# Building a minibinder against a Paramecium PX domain

The target is a PX domain-containing protein from Paramecium, and the sequence used may be only one domain of it. PX domains are best known for binding phosphoinositide lipids. The binder is a 75-residue minibinder. All structures here are models, and whether a replacement helped, hurt or did nothing was likewise computed, not measured.

Target sequence: MYSISISNFFFNNSKVEYIVKFEGQDETFLSKYRYSQLKALDDQLGKTKVEKPKFPKRSLFVKTNQNLSRVQDRQIKLNKYFEQLCMISSTMDCCIIQEFIRDAKRNIFVTEIARN

Starting binder sequence: MSEDEIARRLFYRVRDRNAARIRAELGSPNAELEEVGGDENGLYLKVRNPDTGETRRIPLDHAEFNRILDEVLAE

A model of the two together, with the target as the first chain:
């Protein structure tokens, strides 16, 4: 079974992306997603009756909090969503999540090799 | 304004506000900002010397980032 986490975001001159880490028994790999792609996953889960946590609000660049970078705040909230999702084994076993993991394996983001 | 346009304006404004730091870090007038990012240690600038391929990370202050973001959002 995999655990899913987000510890990093970055942007260059065009878009904001999140590094999503997938940790299994025998492998760890990274994949790269935009907010909208992660929201689409949540929308698919929402069309079923599976238990899931609340997905973070869309607003990335809102003038409401000055203690942290607003982009880092969203990254933290997205990580919390996946942390909570991974605690629900019945949801983690569903075909939507299994397909998400399978698709992530096809598009591995290569950066520094993950160490355990 | 779209999220991509906000990110674009933010990137270039951060670059411009930090141009001296970027050049000094690599000791090069050609040094470039490659990305702005954040991880468990905080925000950073990834800077690159295009002549040598050398890259380094410089910390970026959260308050500076948020001020620049506020400026971009006011446009």
């Amino acid at each position: 079974m995999y655990s899913i986490s987000i510890s990093n975001f970055f942007f260059n001159n065009s878009k904001v992306e999140y590094i999503v880490k997938f940790e299994g028994q025998d492998e760890t790999f990274l994949s790269k997603y935009r907010y909208s792609q992660l929201k689409a996953l949540d929308d698919q889960l929402g069309k079923t009756k599976v238990e899931k946590p609340k997905f973070p609000k869309r607003s990335l660049f809102v003038k409401t909090n000055q203690n942290l970078s607003r982009v880092q705040d969203r990254q933290i909230k997205l990580n919390k969503y996946f942390e909570q999702l991974c605690m629900i084994s019945s949801t983690m076993d569903c075909c939507i999540i299994q397909e998400f993991i399978r698709d992530a394996k096809r598009n591995i983001f290569v950066t520094e090799i993950a160490r355990n | 304004m779209s999220e991509d346009e906000i990110a674009r304006r933010l990137f270039y404004r951060v670059r411009d506000r930090n141009a001296a730091r970027i050049r000094a870090e690599l000791g090069s007038p050609n040094a470039e900002l490659e990305e702005v990012g954040g991880d468990e240690n905080g925000l950073y600038l990834k800077v690159r010397n295009p002549d040598t391929g050398e890259t380094r990370r410089i910390p970026l202050d959260h308050a500076e980032f948020n001020r620049i973001l506020d400026e971009v959002l006011a446009e």

The site on the target combines a greasy strand, Phe9 to Phe11, the polar loop after it, the nearby Leu60 and Phe61, and a helix carrying Arg70 and Arg74. In the starting model, the binder's strand 1 paired with the target strand through backbone hydrogen bonds, while its helices 1 and 2 covered the rest. Each round applied its replacements to the running best.

## Round 1: E35H

Binder Glu35, on strand 1, lay against target Phe10. Under the E35H variant, interaction with the target was predicted to be favoured, and His35 was carried forward. It still packed on Phe10. An aromatic ring probably suits a phenylalanine neighbour better than a charged carboxylate does.

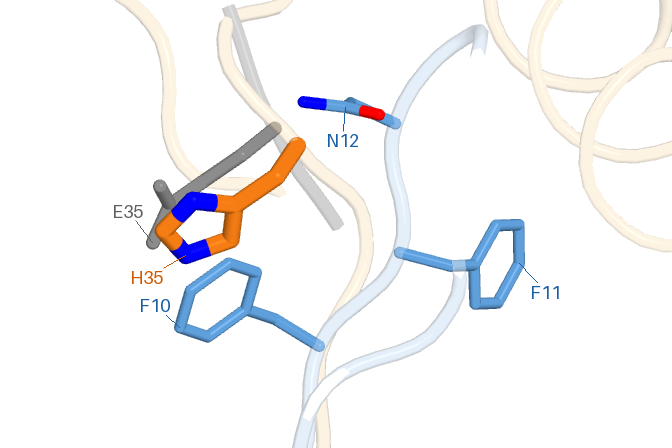
E35H, with the old side chain in gray, the new one in orange and target residues Phe10, Phe11 and Asn12 in blue. The close-ups each come from a single predicted structure, whose polar contacts are dashed; a bond that most other predictions lack is treated as absent in the text.

## Round 2: A7I

Binder Ala7, on helix 1, made only a small contact with target Phe11. Swapping in A7I was predicted to leave a far stronger binder of the target, so Ile7 joined the running best. The new side chain reached Phe11, Val16, Leu60 and Phe61, and its larger nonpolar surface likely filled space that alanine had left open.

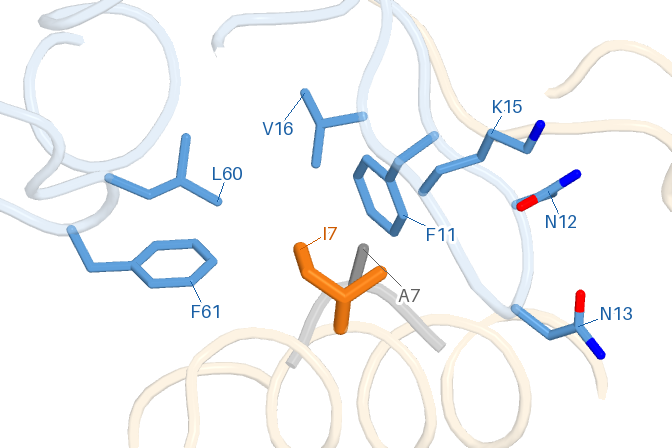
A7I beside target residues Phe11, Val16, Leu60 and Phe61.

## Round 3: I7A + H35E + N49D

This round returned positions 7 and 35 to their starting residues and added N49D on strand 2, where Asn49 had no steady target contact. Per the model, binding relative to the running best moved sharply downward, and the set was dropped. Ala7 only grazed the surface that Ile7 had covered, Glu35 still met Phe10, and Asp49 touched nothing steadily. The lost nonpolar surface at position 7 is a likely contributor, though the replacements were not separated.

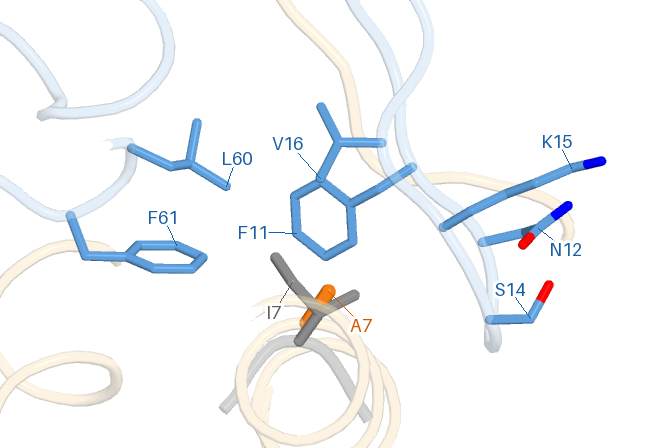
I7A beside target residues Phe11, Val16, Leu60 and Phe61.

## Round 4: R8H + V36W + E40H

Binder Arg8 (helix 1) grazed target Asn13, and Glu40 (loop) grazed Ser7. Val36, on strand 1, packed on Phe11 and shared a backbone hydrogen bond with it. Once all three replacements were made, the interaction was predicted to be severely undermined, and the running best stood. Trp36 kept that hydrogen bond and also reached Val71, and the His8 side chain hydrogen-bonded to the backbone of Asn13. Yet binder Leu10 and Phe11 lost their packing on target Phe11. Tryptophan's bulk may have pushed helix 1 away, but the round cannot isolate it.

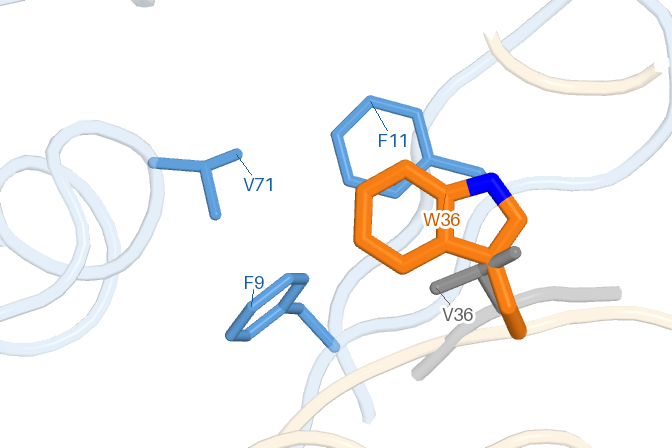
V36W beside target residues Phe9, Phe11 and Val71.

## Round 5: F65R

Binder Phe65, on helix 2, packed on target Phe11 and Val71. Under the F65R variant, interaction with the target was predicted to be strongly disfavoured, and phenylalanine was retained. The model found no dependable placement for the variant. A charged arginine is probably a poor substitute for an aromatic ring between nonpolar neighbours.

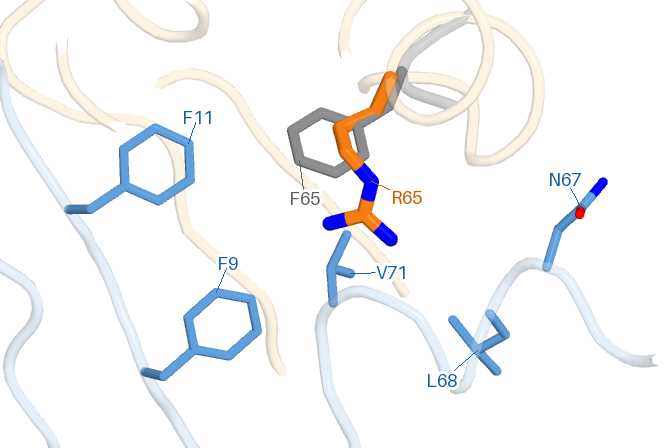
F65R laid onto the earlier design's pose, near target residues Phe11 and Val71.

## Round 6: E3K + I7P + F11V

All three positions lie on helix 1. Binder Glu3 packed on Leu60 and formed a salt bridge with target Arg74, Ile7 sat in its nonpolar patch, and binder Phe11 packed on target Phe11, Asn12 and Asn13. Swapping in the set was predicted to leave a far weaker binder, so it was not kept. No reliable pose emerged, so there are no new contacts to read. Lysine facing Arg74 would set like charges together, which may be part of the cost.

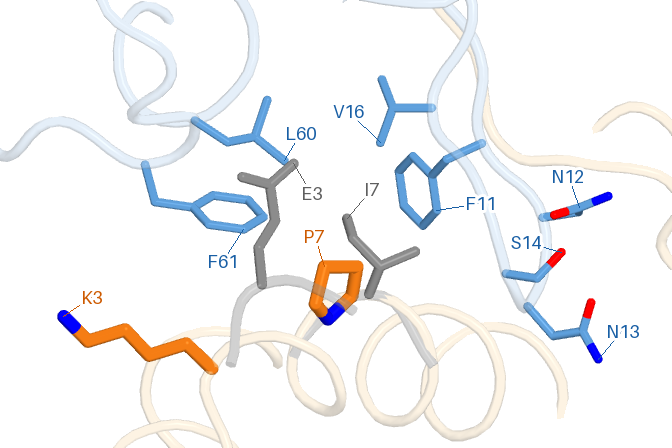
I7P and E3K laid onto the earlier design's pose, near target residues Phe11, Val16, Leu60 and Phe61.

## Round 7: R57E + N66E

Binder Arg57, on strand 3, brushed target Asn8. Asn66, on helix 2, packed on Asn67, and its side chain hydrogen-bonded to that residue's backbone. Per the model, binding after this pair moved upward relative to the running best, and both were carried forward. Glu57 had no steady contact. Glu66 packed on Ser69, and its side chain formed a salt bridge with Arg70 and a hydrogen bond to that residue's backbone. The new charge pairing is the likeliest source of the gain, although R57E was not tested alone.

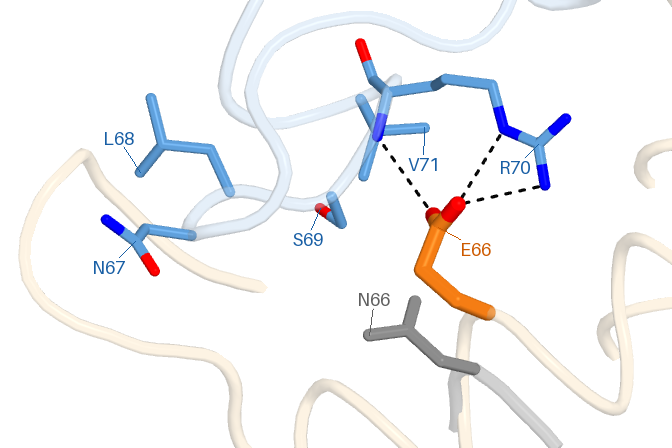
N66E beside target residues Asn67, Ser69 and Arg70.

## Round 8: L10M + E40L + L43P

Binder Leu10 (helix 1) packed on target Phe11, Glu40 (loop) on Ile76, and Leu43 (strand 2) on Phe9 and Gln72. Once these replacements were made, the interaction was predicted to be heavily undermined, and the running best was unchanged. Met10 kept Phe11, Leu40 merely grazed Gln72, and Pro43 lost its steady contacts. The missing nonpolar contact at position 43 may have mattered, but the blame cannot be divided.

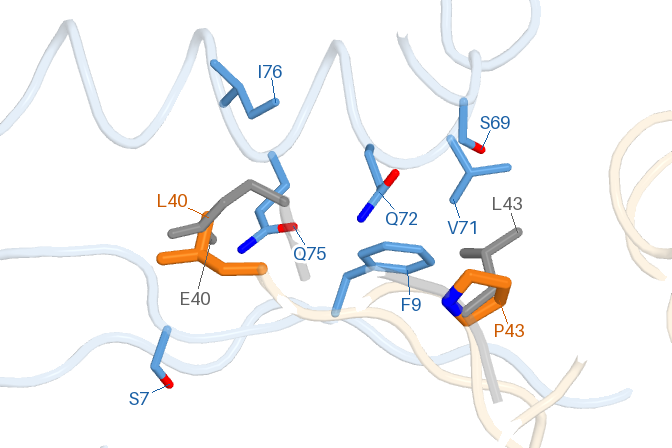
E40L and L43P near target residues Phe9, Gln72 and Ile76.

## Round 9: L43Y

Here Leu43, packed on target Phe9 and Gln72, was replaced alone. Under the L43Y variant, interaction with the target was predicted to be disfavoured, and leucine stayed. Tyr43 kept both neighbours and even added a hydrogen bond to Gln72, so the local contacts do not explain the result. Elsewhere, binder Tyr12 lost its hydrogen bond to Asn13, and His62 lost its packing on Asn67 and Leu68. The larger ring may have disturbed the fit around it.

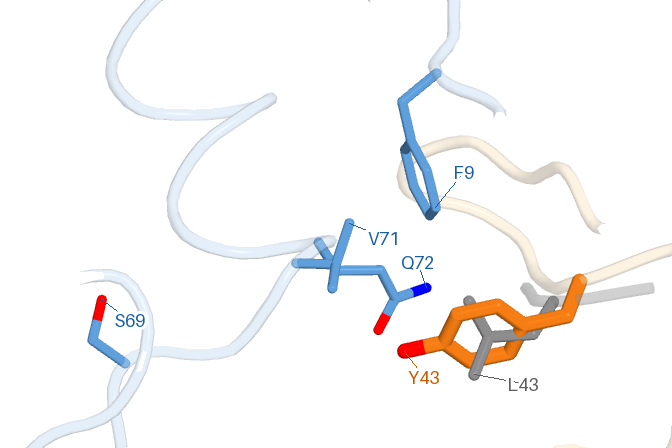
L43Y beside target residues Phe9 and Gln72.

## Round 10: I6N + F11V + L73Y

Binder Ile6 (helix 1) and Leu73 (helix 2) both packed on target Phe61, while binder Phe11 covered target Phe11, Asn12 and Asn13. Swapping in the three was predicted to leave a far weaker binder of the target, and they were discarded. Asn6 made no steady contact, Val11 kept only target Phe11, and Tyr73 still packed on Phe61. Less nonpolar surface on helix 1 is a reasonable explanation, with I6N and F11V inseparable.

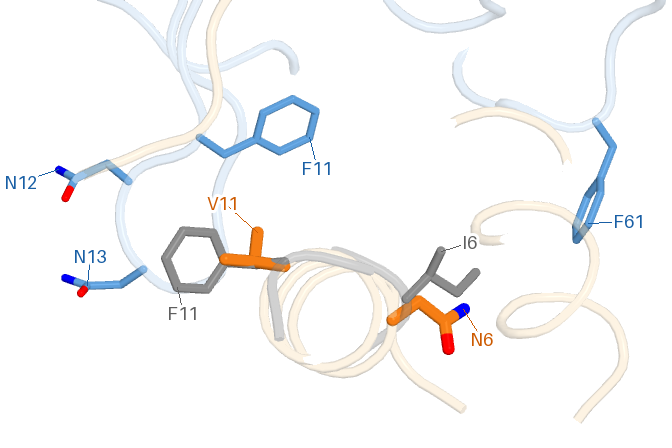
F11V and I6N near target residues Phe11, Asn12, Asn13 and Phe61.

## Round 11: D70Q

Binder Asp70, on helix 2, formed salt bridges with target Lys63 and Arg70. Per the model, binding after D70Q moved downward relative to the running best, so aspartate remained. Gln70 only skimmed Asn67 and Arg70. Glutamine is neutral and cannot form a salt bridge, which probably accounts for the loss.

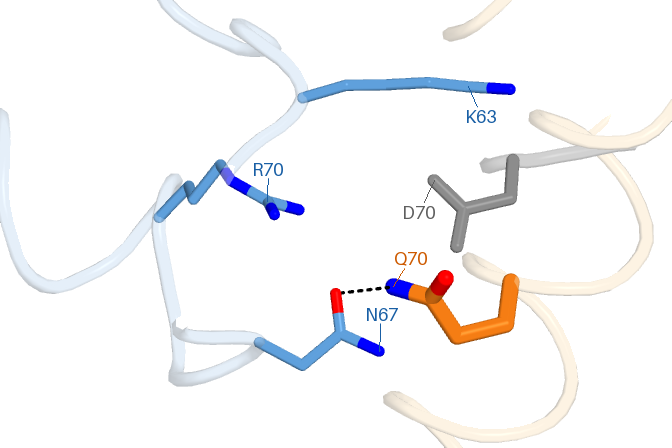
D70Q beside target residues Lys63, Asn67 and Arg70.

## Round 12: G38K + L43I + L73V

Binder Gly38, on strand 1, shared a backbone hydrogen bond with target Phe9. Leu43 packed on Phe9 and Gln72, and Leu73 on Phe61. Once the set was made, the interaction was predicted to be badly undermined, and none of it was kept. The model gave no trustworthy pose, so the contacts cannot show which replacement was responsible.

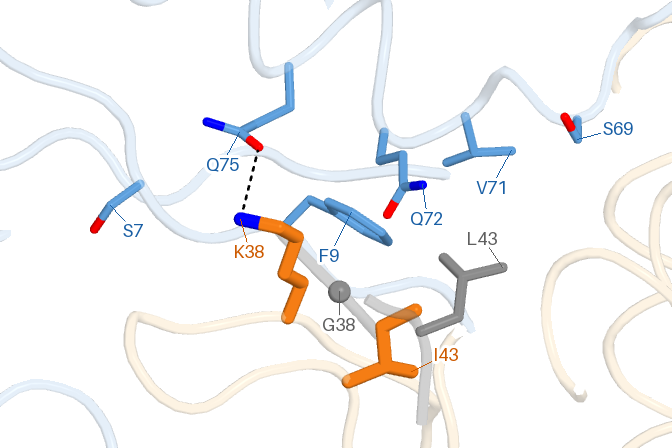
G38K and L43I near target residues Phe9 and Gln72.

## Round 13: D4F + Y44H + E66D

Binder Asp4 (helix 1) formed a salt bridge with target Lys15, Tyr44 (strand 2) skimmed Phe9, and Glu66 held Arg70. Under this variant, interaction was predicted to be disfavoured, and the running best stood. Phe4 packed on Ser14 instead, and His44 had no steady contact. Asp66 hydrogen-bonded to Ser69 and, through its backbone, to Arg70, but formed no salt bridge. Lost charge pairing at positions 4 and 66 is a plausible shared cause.

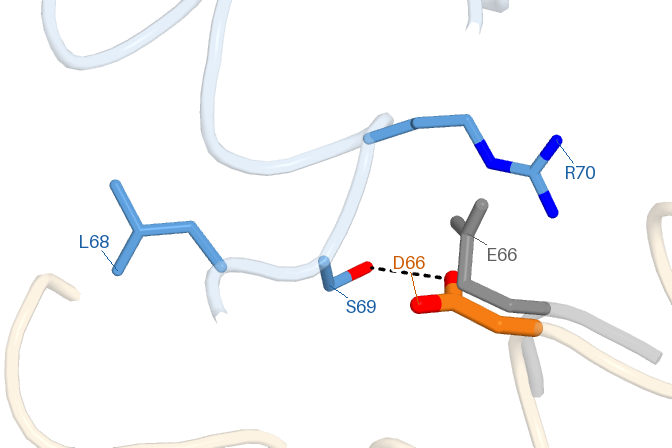
E66D beside target residues Ser69 and Arg70.

## Round 14: E25A + G38M + R56Y

Binder Glu25 (helix 1) and Arg56 (strand 3) had no steady target contact, and Gly38 offered only its backbone bond to Phe9. Swapping in all three was predicted to leave a stronger binder, and all were carried forward. Met38 kept the backbone bond and packed on Phe9 and Gln72, Tyr56 packed on Ala114, and Ala25 stayed clear of the target. The pose shifted, and Asp4 lost its salt bridge with Lys15. Added nonpolar surface at positions 38 and 56 may explain the gain, but neither was tested alone.

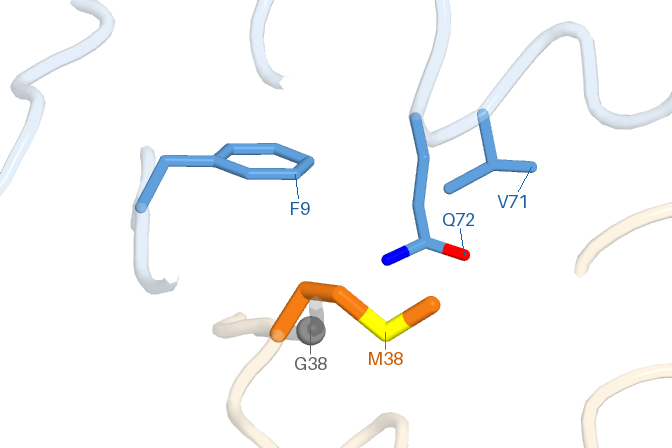
G38M beside target residues Phe9 and Gln72.

## Round 15: R8D + H35Y + N41D

Binder Arg8 grazed target Asn13, His35 packed on Phe10, and Asn41, in a loop, had no steady contact. Per the model, binding after these replacements fell far below the running best, and they were rejected. Asp8 packed on Asn13, Tyr35 still packed on Phe10, and Asp41 touched nothing steadily. Binder Leu10 lost Phe61 and Asp39 lost Asn8, but these contacts do not clearly account for so large a drop.

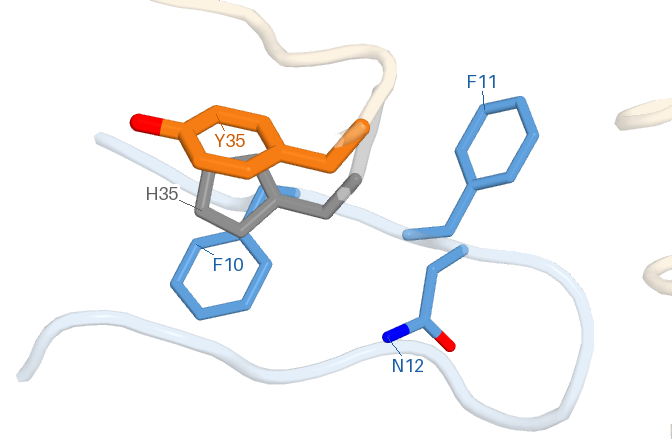
H35Y beside target residues Phe10, Phe11 and Asn12.

## Round 16: E66Q

Binder Glu66 held target Arg70 through a salt bridge and a hydrogen bond from its own backbone. Once E66Q was made, the interaction was predicted to be profoundly undermined, and glutamate stayed. The variant had no dependable pose. Glutamine is close in size but uncharged, so the missing negative charge is the likely problem.

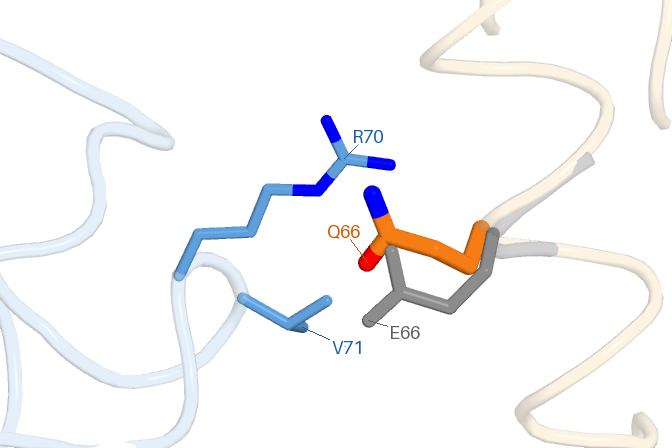
E66Q laid onto the earlier design's pose, near target residues Arg70 and Val71.

## The resulting design

The best design overall was the one from round 14, carrying E35H, A7I, R57E, N66E, E25A, G38M and R56Y. It was predicted to bind far better than the starting binder.

Final binder sequence: MSEDEIIRRLFYRVRDRNAARIRAALGSPNAELEHVGMDENGLYLKVRNPDTGETYEIPLDHAEFERILDEVLAE

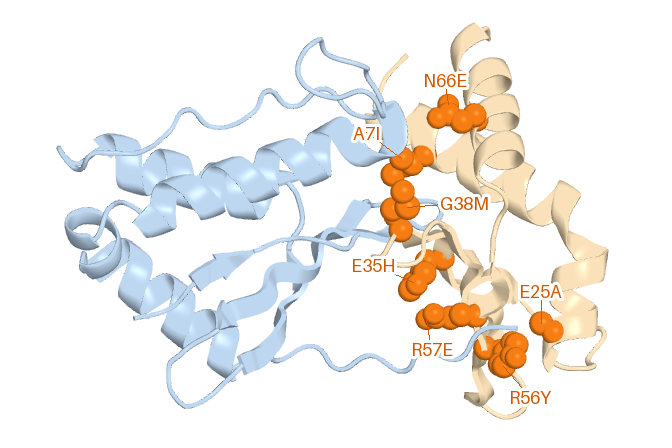
The whole final complex, with the target in pale blue, the binder in pale orange and side chains that differ from the start as orange spheres.

## What this target wants from a binder

The predictions favor nonpolar bulk facing the target's phenylalanines. Isoleucine at binder position 7 has the clearest support, since A7I alone brought a large gain. Phenylalanine at 65 should stay aromatic and uncharged, judging by F65R. Leucine at 43 was preferred to tyrosine in a direct test, whereas proline and isoleucine there failed only in company. Keeping Phe11 on the binder also looks prudent, though F11V was never tried alone.

Opposite target Arg70, the predictions favor negative charge on helix 2. Neutral glutamine was worse at both 66 and 70 when tested singly. Glutamate looks better than aspartate at 66, but that comparison came with other changes.

On strand 1, the backbone pairing with Phe9 and Phe11 is worth preserving, though it did not rescue the V36W set. Histidine at 35 was favored over glutamate, while tyrosine there remains unresolved. Methionine at 38 and tyrosine at 56 are promising but unproven individually. The main things to avoid are charge in the greasy patches, lost negative charge near Arg70, and the assumption that an extra contact must mean stronger binding: L43Y gained a hydrogen bond and was still predicted to be worse.